Loop substitutions in a nanobody designed against YcfA

The starting design is a 120-residue nanobody with no reliably predicted position on its target, the putative RNA-binding protein YcfA (HicA-like family) from Sphingomonas laterariae. All structures and outcomes here reflect how a prediction model sees the interface, and none comes from an experiment.

Target sequence: MNVYYLLALAFERVYTIHTKGDEGMKSREVIKILKKAGWIEQRQSGSHKQFRHPDQPERGVVTVPHPKAEMAIGTLKSIEDKSGVALR

Starting design: DVQLVESGGGLVQPGGSLRLSCAASGDTDDIIRMGWYRQAPGKQRELVATINVAGPTKYADSVKGRFTISRDNAKNTVYLQMNSLRPEDTAVYYCNAVAYGYDGKDYNYWGQGTLVTVSS

Folding the sequences together gives this model.
Amino acid sequence: MNVYYLLALAFERVYTIHTKGDEGMKSREVIKILKKAGWIEQRQSGSHKQFRHPDQPERGVVTVPHPKAEMAIGTLKSIEDKSGVALR
Amino acid sequence: DVQLVESGGGLVQPGGSLRLSCAASGDTDDIIRMGWYRQAPGKQRELVATINVAGPTKYADSVKGRFTISRDNAKNTVYLQMNSLRPEDTAVYYCNAVAYGYDGKDYNYWGQGTLVTVSS
């Protein structure tokens, strides 16, 4: 579906992402999306990174497993629900 | 890597206006925030304004109501509209970008600076 999309980006990177659906989403990409949405990284705790949004304190802390080469769909959904940020 | 090029500095009388521009190139998809800092002679570099790529802005108290930061997402360019300029605004203005690196670390990139002189 996003074939013409591949021409604007590194072909292999974008194509690989789209062929894996949501299972191909890396934790570093999730973290980038959260940071672009204004979430600020706190200190890392073991295998997790924690984020807060200064303008949305009521949402509390959003936790992202990191590093992960592929994030589970359920984990992505949980992060979307807690953060209010679309990841997919 | 991200490269930043500032423009728009110059000499202006008190009460005047200037518009600074900063064009980003390179790995611009990794940019999460851009901003302007300034450094007057003998002083430390200080924050002027930032803009998150999602839109939220922040300003130093000394420039609130006079300066406006904005971003053109399509061009990866940020602007600083400086109105009601005062002699104390005289400084070298630096563009800054914060990018999220492939290694999971935040990286700061700086332009070369553009001189703003406010004097009669």

Residues are numbered sequentially along each chain, not by an antibody scheme. Each candidate carries substitutions in the binder's loops (CDR1, CDR2 and CDR3) and is compared with the reference, the best design so far.

With Y100D and Y102D, predicted binding is reduced. Two aromatic rings in CDR3 give way to short acidic side chains. Neither design docks reliably, so no particular contact explains the difference.

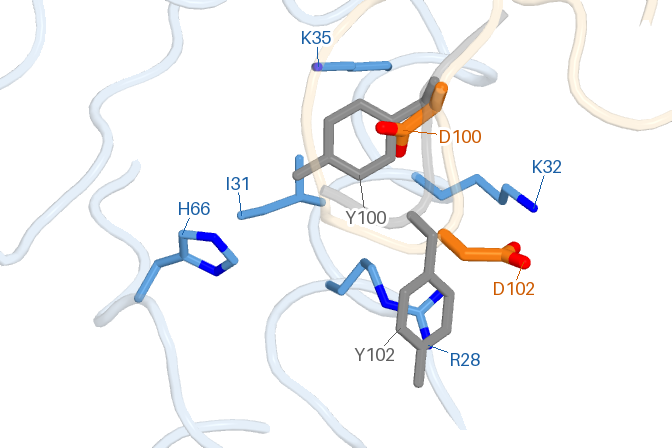
Y100D and Y102D with target Arg28, Ile31, Lys32, Lys35 and His66 (old side chains gray, new ones orange, target residues blue). The close-ups each come from a single predicted structure, whose polar contacts are dashed; the description keeps to bonds found in a majority of the models.

D30N, I31V and A54G give a predicted loss. CDR1 gives up a charge and a methyl group, while CDR2 gains a flexible glycine. The binder's position remains uncertain.

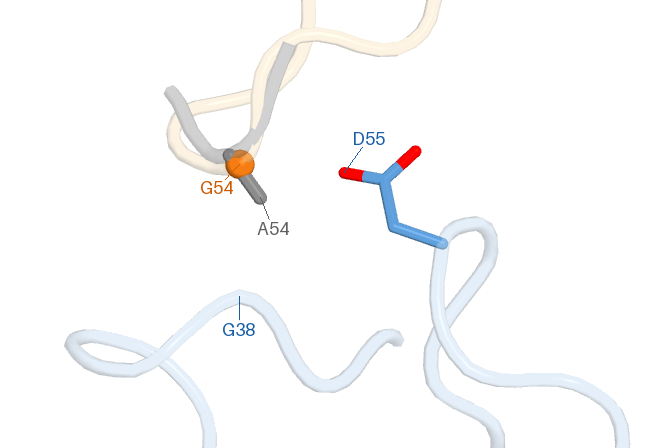
A54G with target Gly38 and Asp55, the reference overlaid on the candidate's pose.

The candidate with D30N, I32V and D106E is less likely to bind, by the model. These conservative changes, two in CDR1 and a longer acid in CDR3, yield no dependable interface.

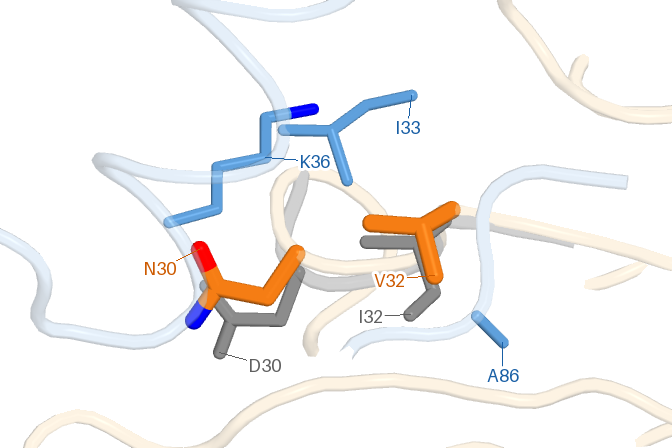
I32V and D30N, overlaid, with target Ile33, Lys36 and Ala86.

D29W, I32Y and Y100R reduce predicted binding. They add aromatic bulk to CDR1 and positive charge to CDR3 without settling the binder on a site.

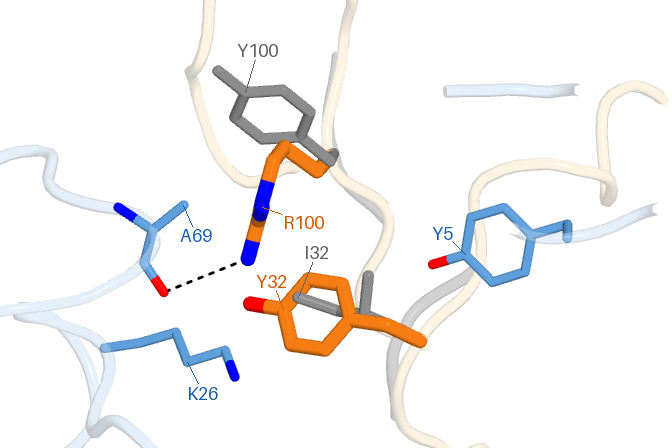
Y100R and I32Y, overlaid, with target Tyr5, Lys26 and Ala69.

Combining D30Q, N52E and Y100T brings a predicted loss. A negative charge effectively moves from CDR1 to CDR2, and CDR3 loses a ring. There are no trustworthy contacts to interpret.

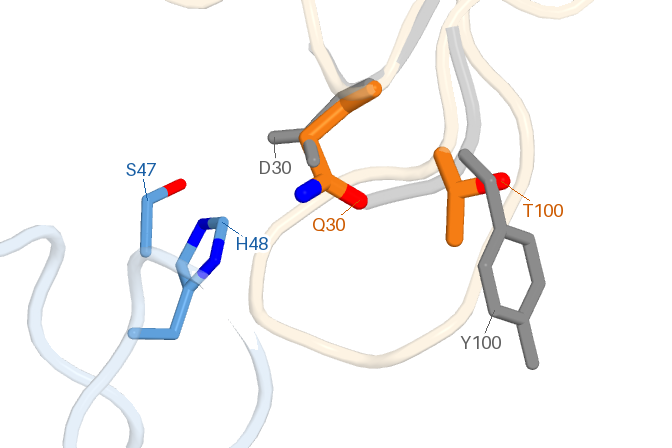
Y100T and D30Q, overlaid, with target Ser47 and His48.

For D30L, I32V and Y100I, predicted binding is reduced. Aliphatic side chains in CDR1 and CDR3 could bury themselves against a matching hydrophobic surface, but no convincing fit emerges.

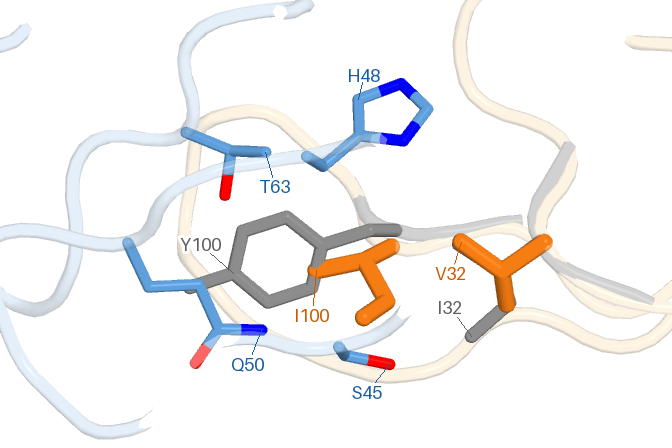
Y100I and I32V, overlaid, with target Ser45, His48, Gln50 and Thr63.

P56E with D106M makes the nanobody less likely to bind, by the model. An acid replaces the rigid CDR2 proline, and a nonpolar chain replaces a CDR3 acid. Docking stays unresolved.

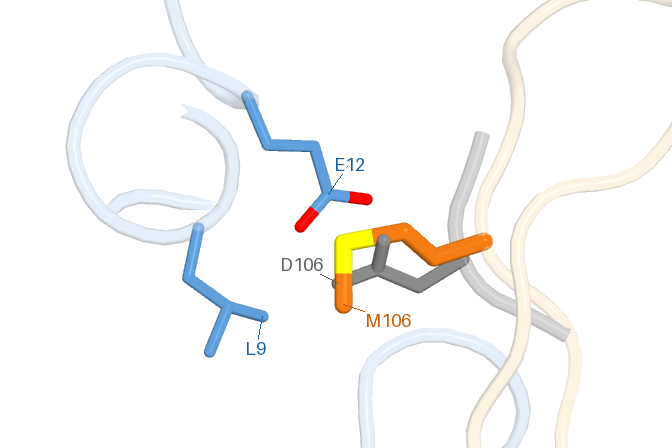
D106M, overlaid, with target Leu9 and Glu12.

I31T, N52F and Y100E leave predicted binding essentially unchanged. This candidate does have interpretable contacts: binder Glu100 forms a salt bridge with target Lys35, Phe52 rests against target Lys36 and Gly38, and Thr31 grazes that same Lys36. Pairing an acid with lysine is chemically reasonable, but the set brings no net advantage and is not carried forward.

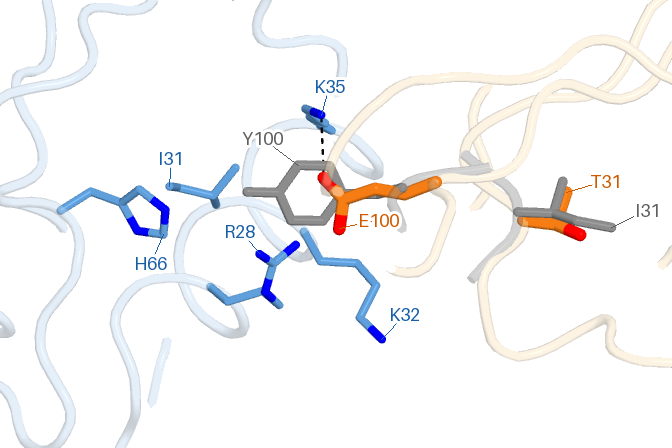
Y100E and I31T with target Arg28, Ile31, Lys32, Lys35 and His66.

G104K and D106E produce a predicted loss. CDR3 trades a glycine for a long, positive side chain, and a nearby acid lengthens. Without a reliable pose, the cause is unclear.

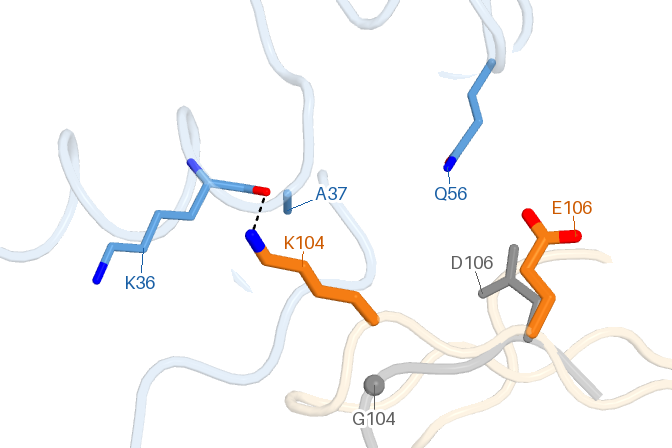
D106E and G104K, overlaid, with target Lys36, Ala37 and Gln56.

With N52R, Y102D and D106Y, predicted binding is reduced. CDR2 gains a positive charge while a ring and an acid swap places in CDR3, and no definite interface forms.

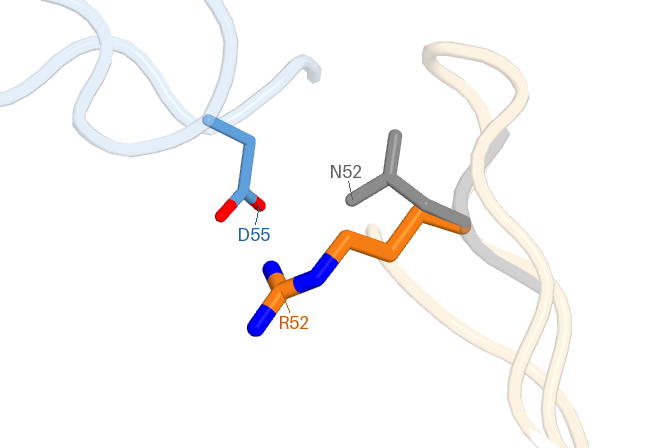
N52R, overlaid, with target Asp55.

The I32A and N52Y candidate is less likely to bind, by the model. Removing bulk from CDR1 and adding it to CDR2 leaves the binder's placement in doubt.

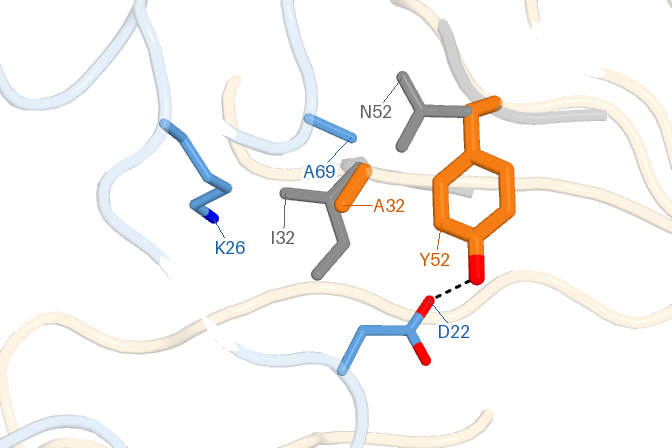
N52Y and I32A, overlaid, with target Asp22, Lys26 and Ala69.

N52E, Y100S and Y102N result in a predicted loss. CDR2 gains an acid, and two CDR3 tyrosines become small polar residues. Lost packing surface may matter, though no firm contacts confirm this.

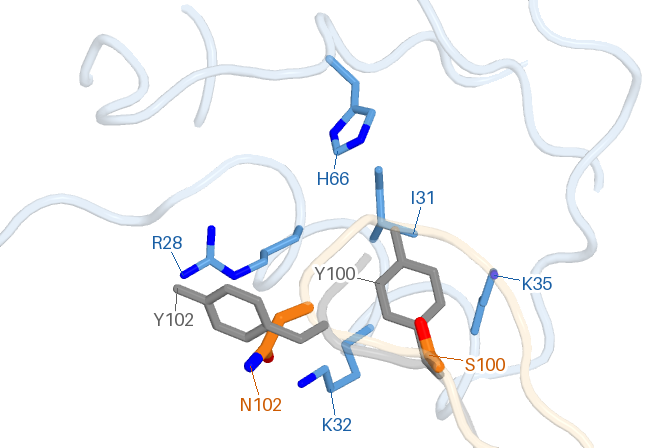
Y100S and Y102N with target Arg28, Ile31, Lys32, Lys35 and His66.

D30N, V53I and Y100T reduce predicted binding. They neutralize a CDR1 acid, enlarge a branched CDR2 side chain and remove a CDR3 ring, again without a settled pose.

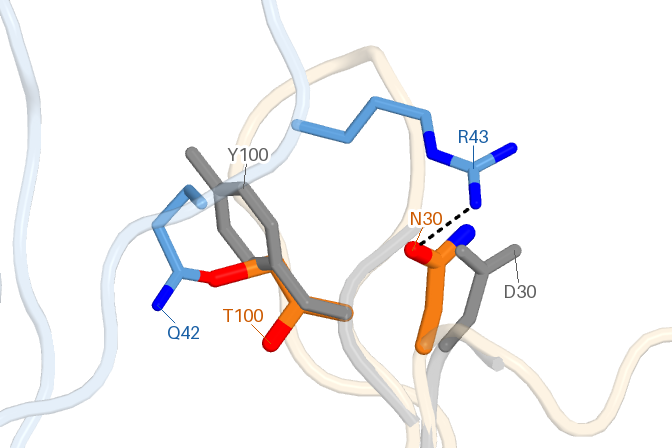
Y100T and D30N, overlaid, with target Gln42 and Arg43.

I31F, N52D and Y102F amount to a predicted loss. CDR1 gains a ring, CDR2 gains a charge and CDR3 loses a hydroxyl, but the docking is too uncertain to say why this hurts. The starting design remains the reference.

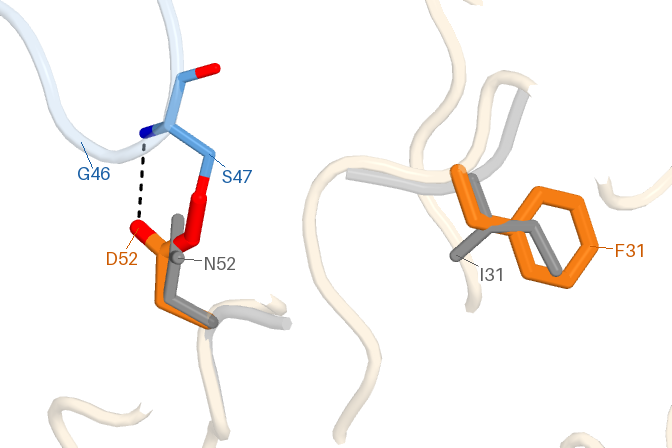
N52D and I31F, overlaid, with target Gly46 and Ser47.

With V53A, P56A and K105S, predicted binding is greatly improved. The previously unplaced binder now occupies a defined site. In CDR2, Ala53 lies against target Lys36, a helix residue, and their backbones share a hydrogen bond. A smaller side chain may let the two main chains approach more closely than valine allows. Binder Ala56 and Ser105 make no consistent target contact, although losing a proline or a charge could act indirectly, so no single substitution can take the credit. This candidate becomes the reference.

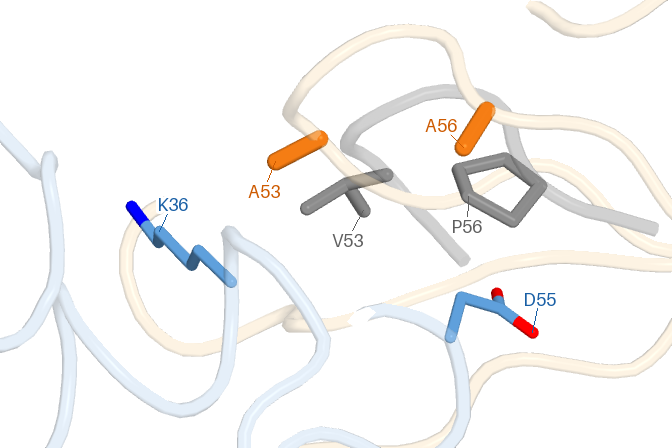
V53A and P56A with target Lys36 and Asp55.

G104D and S105K bring a predicted gain. In CDR3, Gly104 only brushes target Lys35 and Glu41, whereas Asp104 sits against target His66, a loop residue, and hydrogen-bonds to it. A carboxylate is a good partner for histidine, so this added contact plausibly helps, though it is not tested alone. Binder position 105 returns to its original lysine and has no lasting target contact in either form. Both substitutions enter the reference.

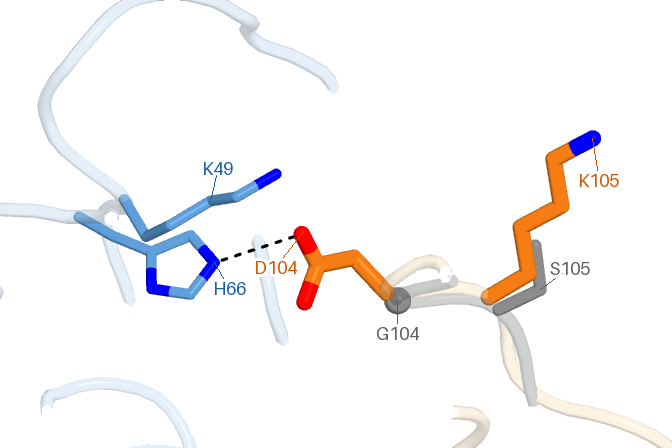
G104D and S105K with target Lys49 and His66.

D30W and I31Y make the candidate far less likely to bind, by the model. In the reference, binder Asp30 forms a salt bridge with target Lys32, and binder Ile31 lightly touches target Lys36. With two large aromatics in their place, the defined pose disappears. The missing charge pair, crowding in CDR1 or both could be responsible, and the reference is retained.

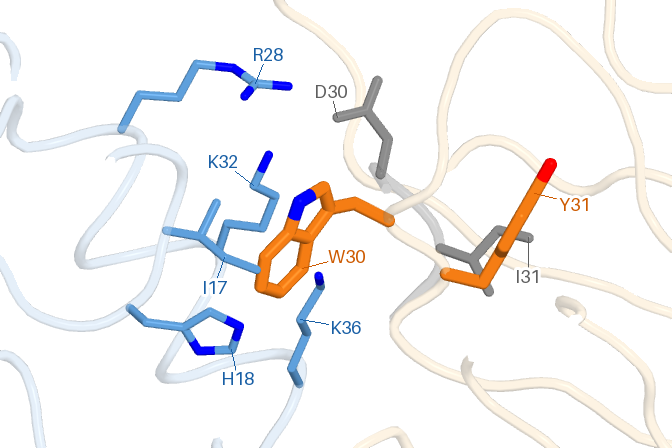
D30W and I31Y laid onto the reference pose, with target Arg28, Lys32 and Lys36.

I31V, Y100W and G101S cause a large predicted loss. Binder Val31 skims target Lys36 as isoleucine does. In CDR3, Trp100 covers the same target residues as Tyr100 (Arg28, Ile31, Lys32 and Lys35) but lacks its backbone hydrogen bond to Arg28, while Ser101 keeps the one made by Gly101. Binder Tyr102 exchanges its packing against target Arg28 for a backbone hydrogen bond, and Asp104 gains a salt bridge to that arginine. These contacts do not explain so large a drop; loop strain from the larger ring or the loss of glycine is one possibility. The reference stands.

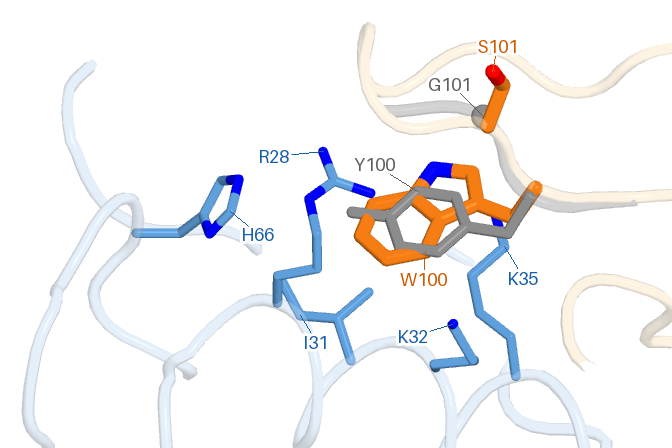
Y100W and G101S with target Arg28, Ile31, Lys32, Lys35 and His66.

For D29Y, N52L and A53D, predicted binding is sharply reduced. In the reference, binder Asp29 forms salt bridges with target Lys32 and Lys36, plus a backbone hydrogen bond to the latter. Binder Asn52 just reaches target Lys36, Ala37 and Gly38, beside the close contact made by Ala53. The candidate has no reliable pose. Tyrosine cannot replace the charge pairs, and aspartate may fit poorly where the backbones meet, even near a lysine, but these effects cannot be separated. None of the substitutions is kept.

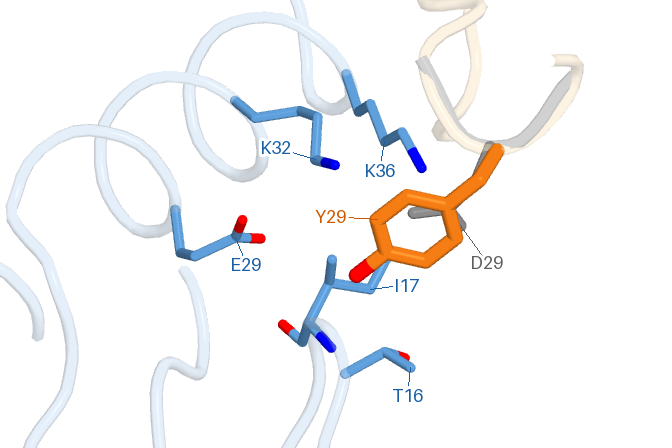
D29Y laid onto the reference pose, with target Glu29, Lys32 and Lys36.

The best design overall is the reference reached with G104D and S105K, which differs from the start by V53A, P56A and G104D. It is far more likely to bind than the starting design, by the model, although confidence in its interface is only moderate.

Final design: DVQLVESGGGLVQPGGSLRLSCAASGDTDDIIRMGWYRQAPGKQRELVATINAAGATKYADSVKGRFTISRDNAKNTVYLQMNSLRPEDTAVYYCNAVAYGYDDKDYNYWGQGTLVTVSS

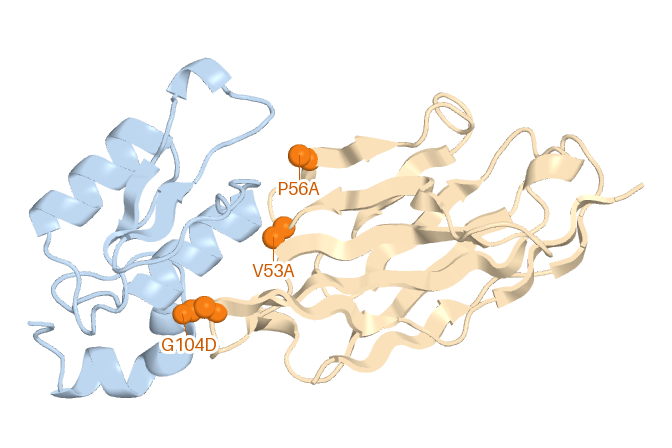
The final complex, with the target pale blue, the binder pale orange and side chains that differ from the start as orange spheres.

The predictions favor a binder that complements the target's positively charged helical face, from Arg28 to Lys36. Acidic side chains meet the lysines: binder Asp29 pairs with target Lys32 and Lys36, Asp30 with Lys32, and Asp106 with Lys35. Nonpolar surface accompanies the charge pairs, with binder Ile32 against target Lys35 and Lys36, binder Tyr100 across target Arg28, Ile31, Lys32 and Lys35, and binder Tyr102 against target Arg28. Small residues suit the points of backbone contact, where binder Ala53 and Ala54 hydrogen-bond to target Lys36, and Gly101 joins Tyr100 in bonding to target Arg28. Binder Asp104 extends the interface to target His66.

The predictions disfavor aromatics in place of the CDR1 acids, larger side chains at binder positions 53 and 101, and replacement of Tyr100, which never features in an improved candidate. Because every candidate combines substitutions, these preferences are inferences from groups of changes.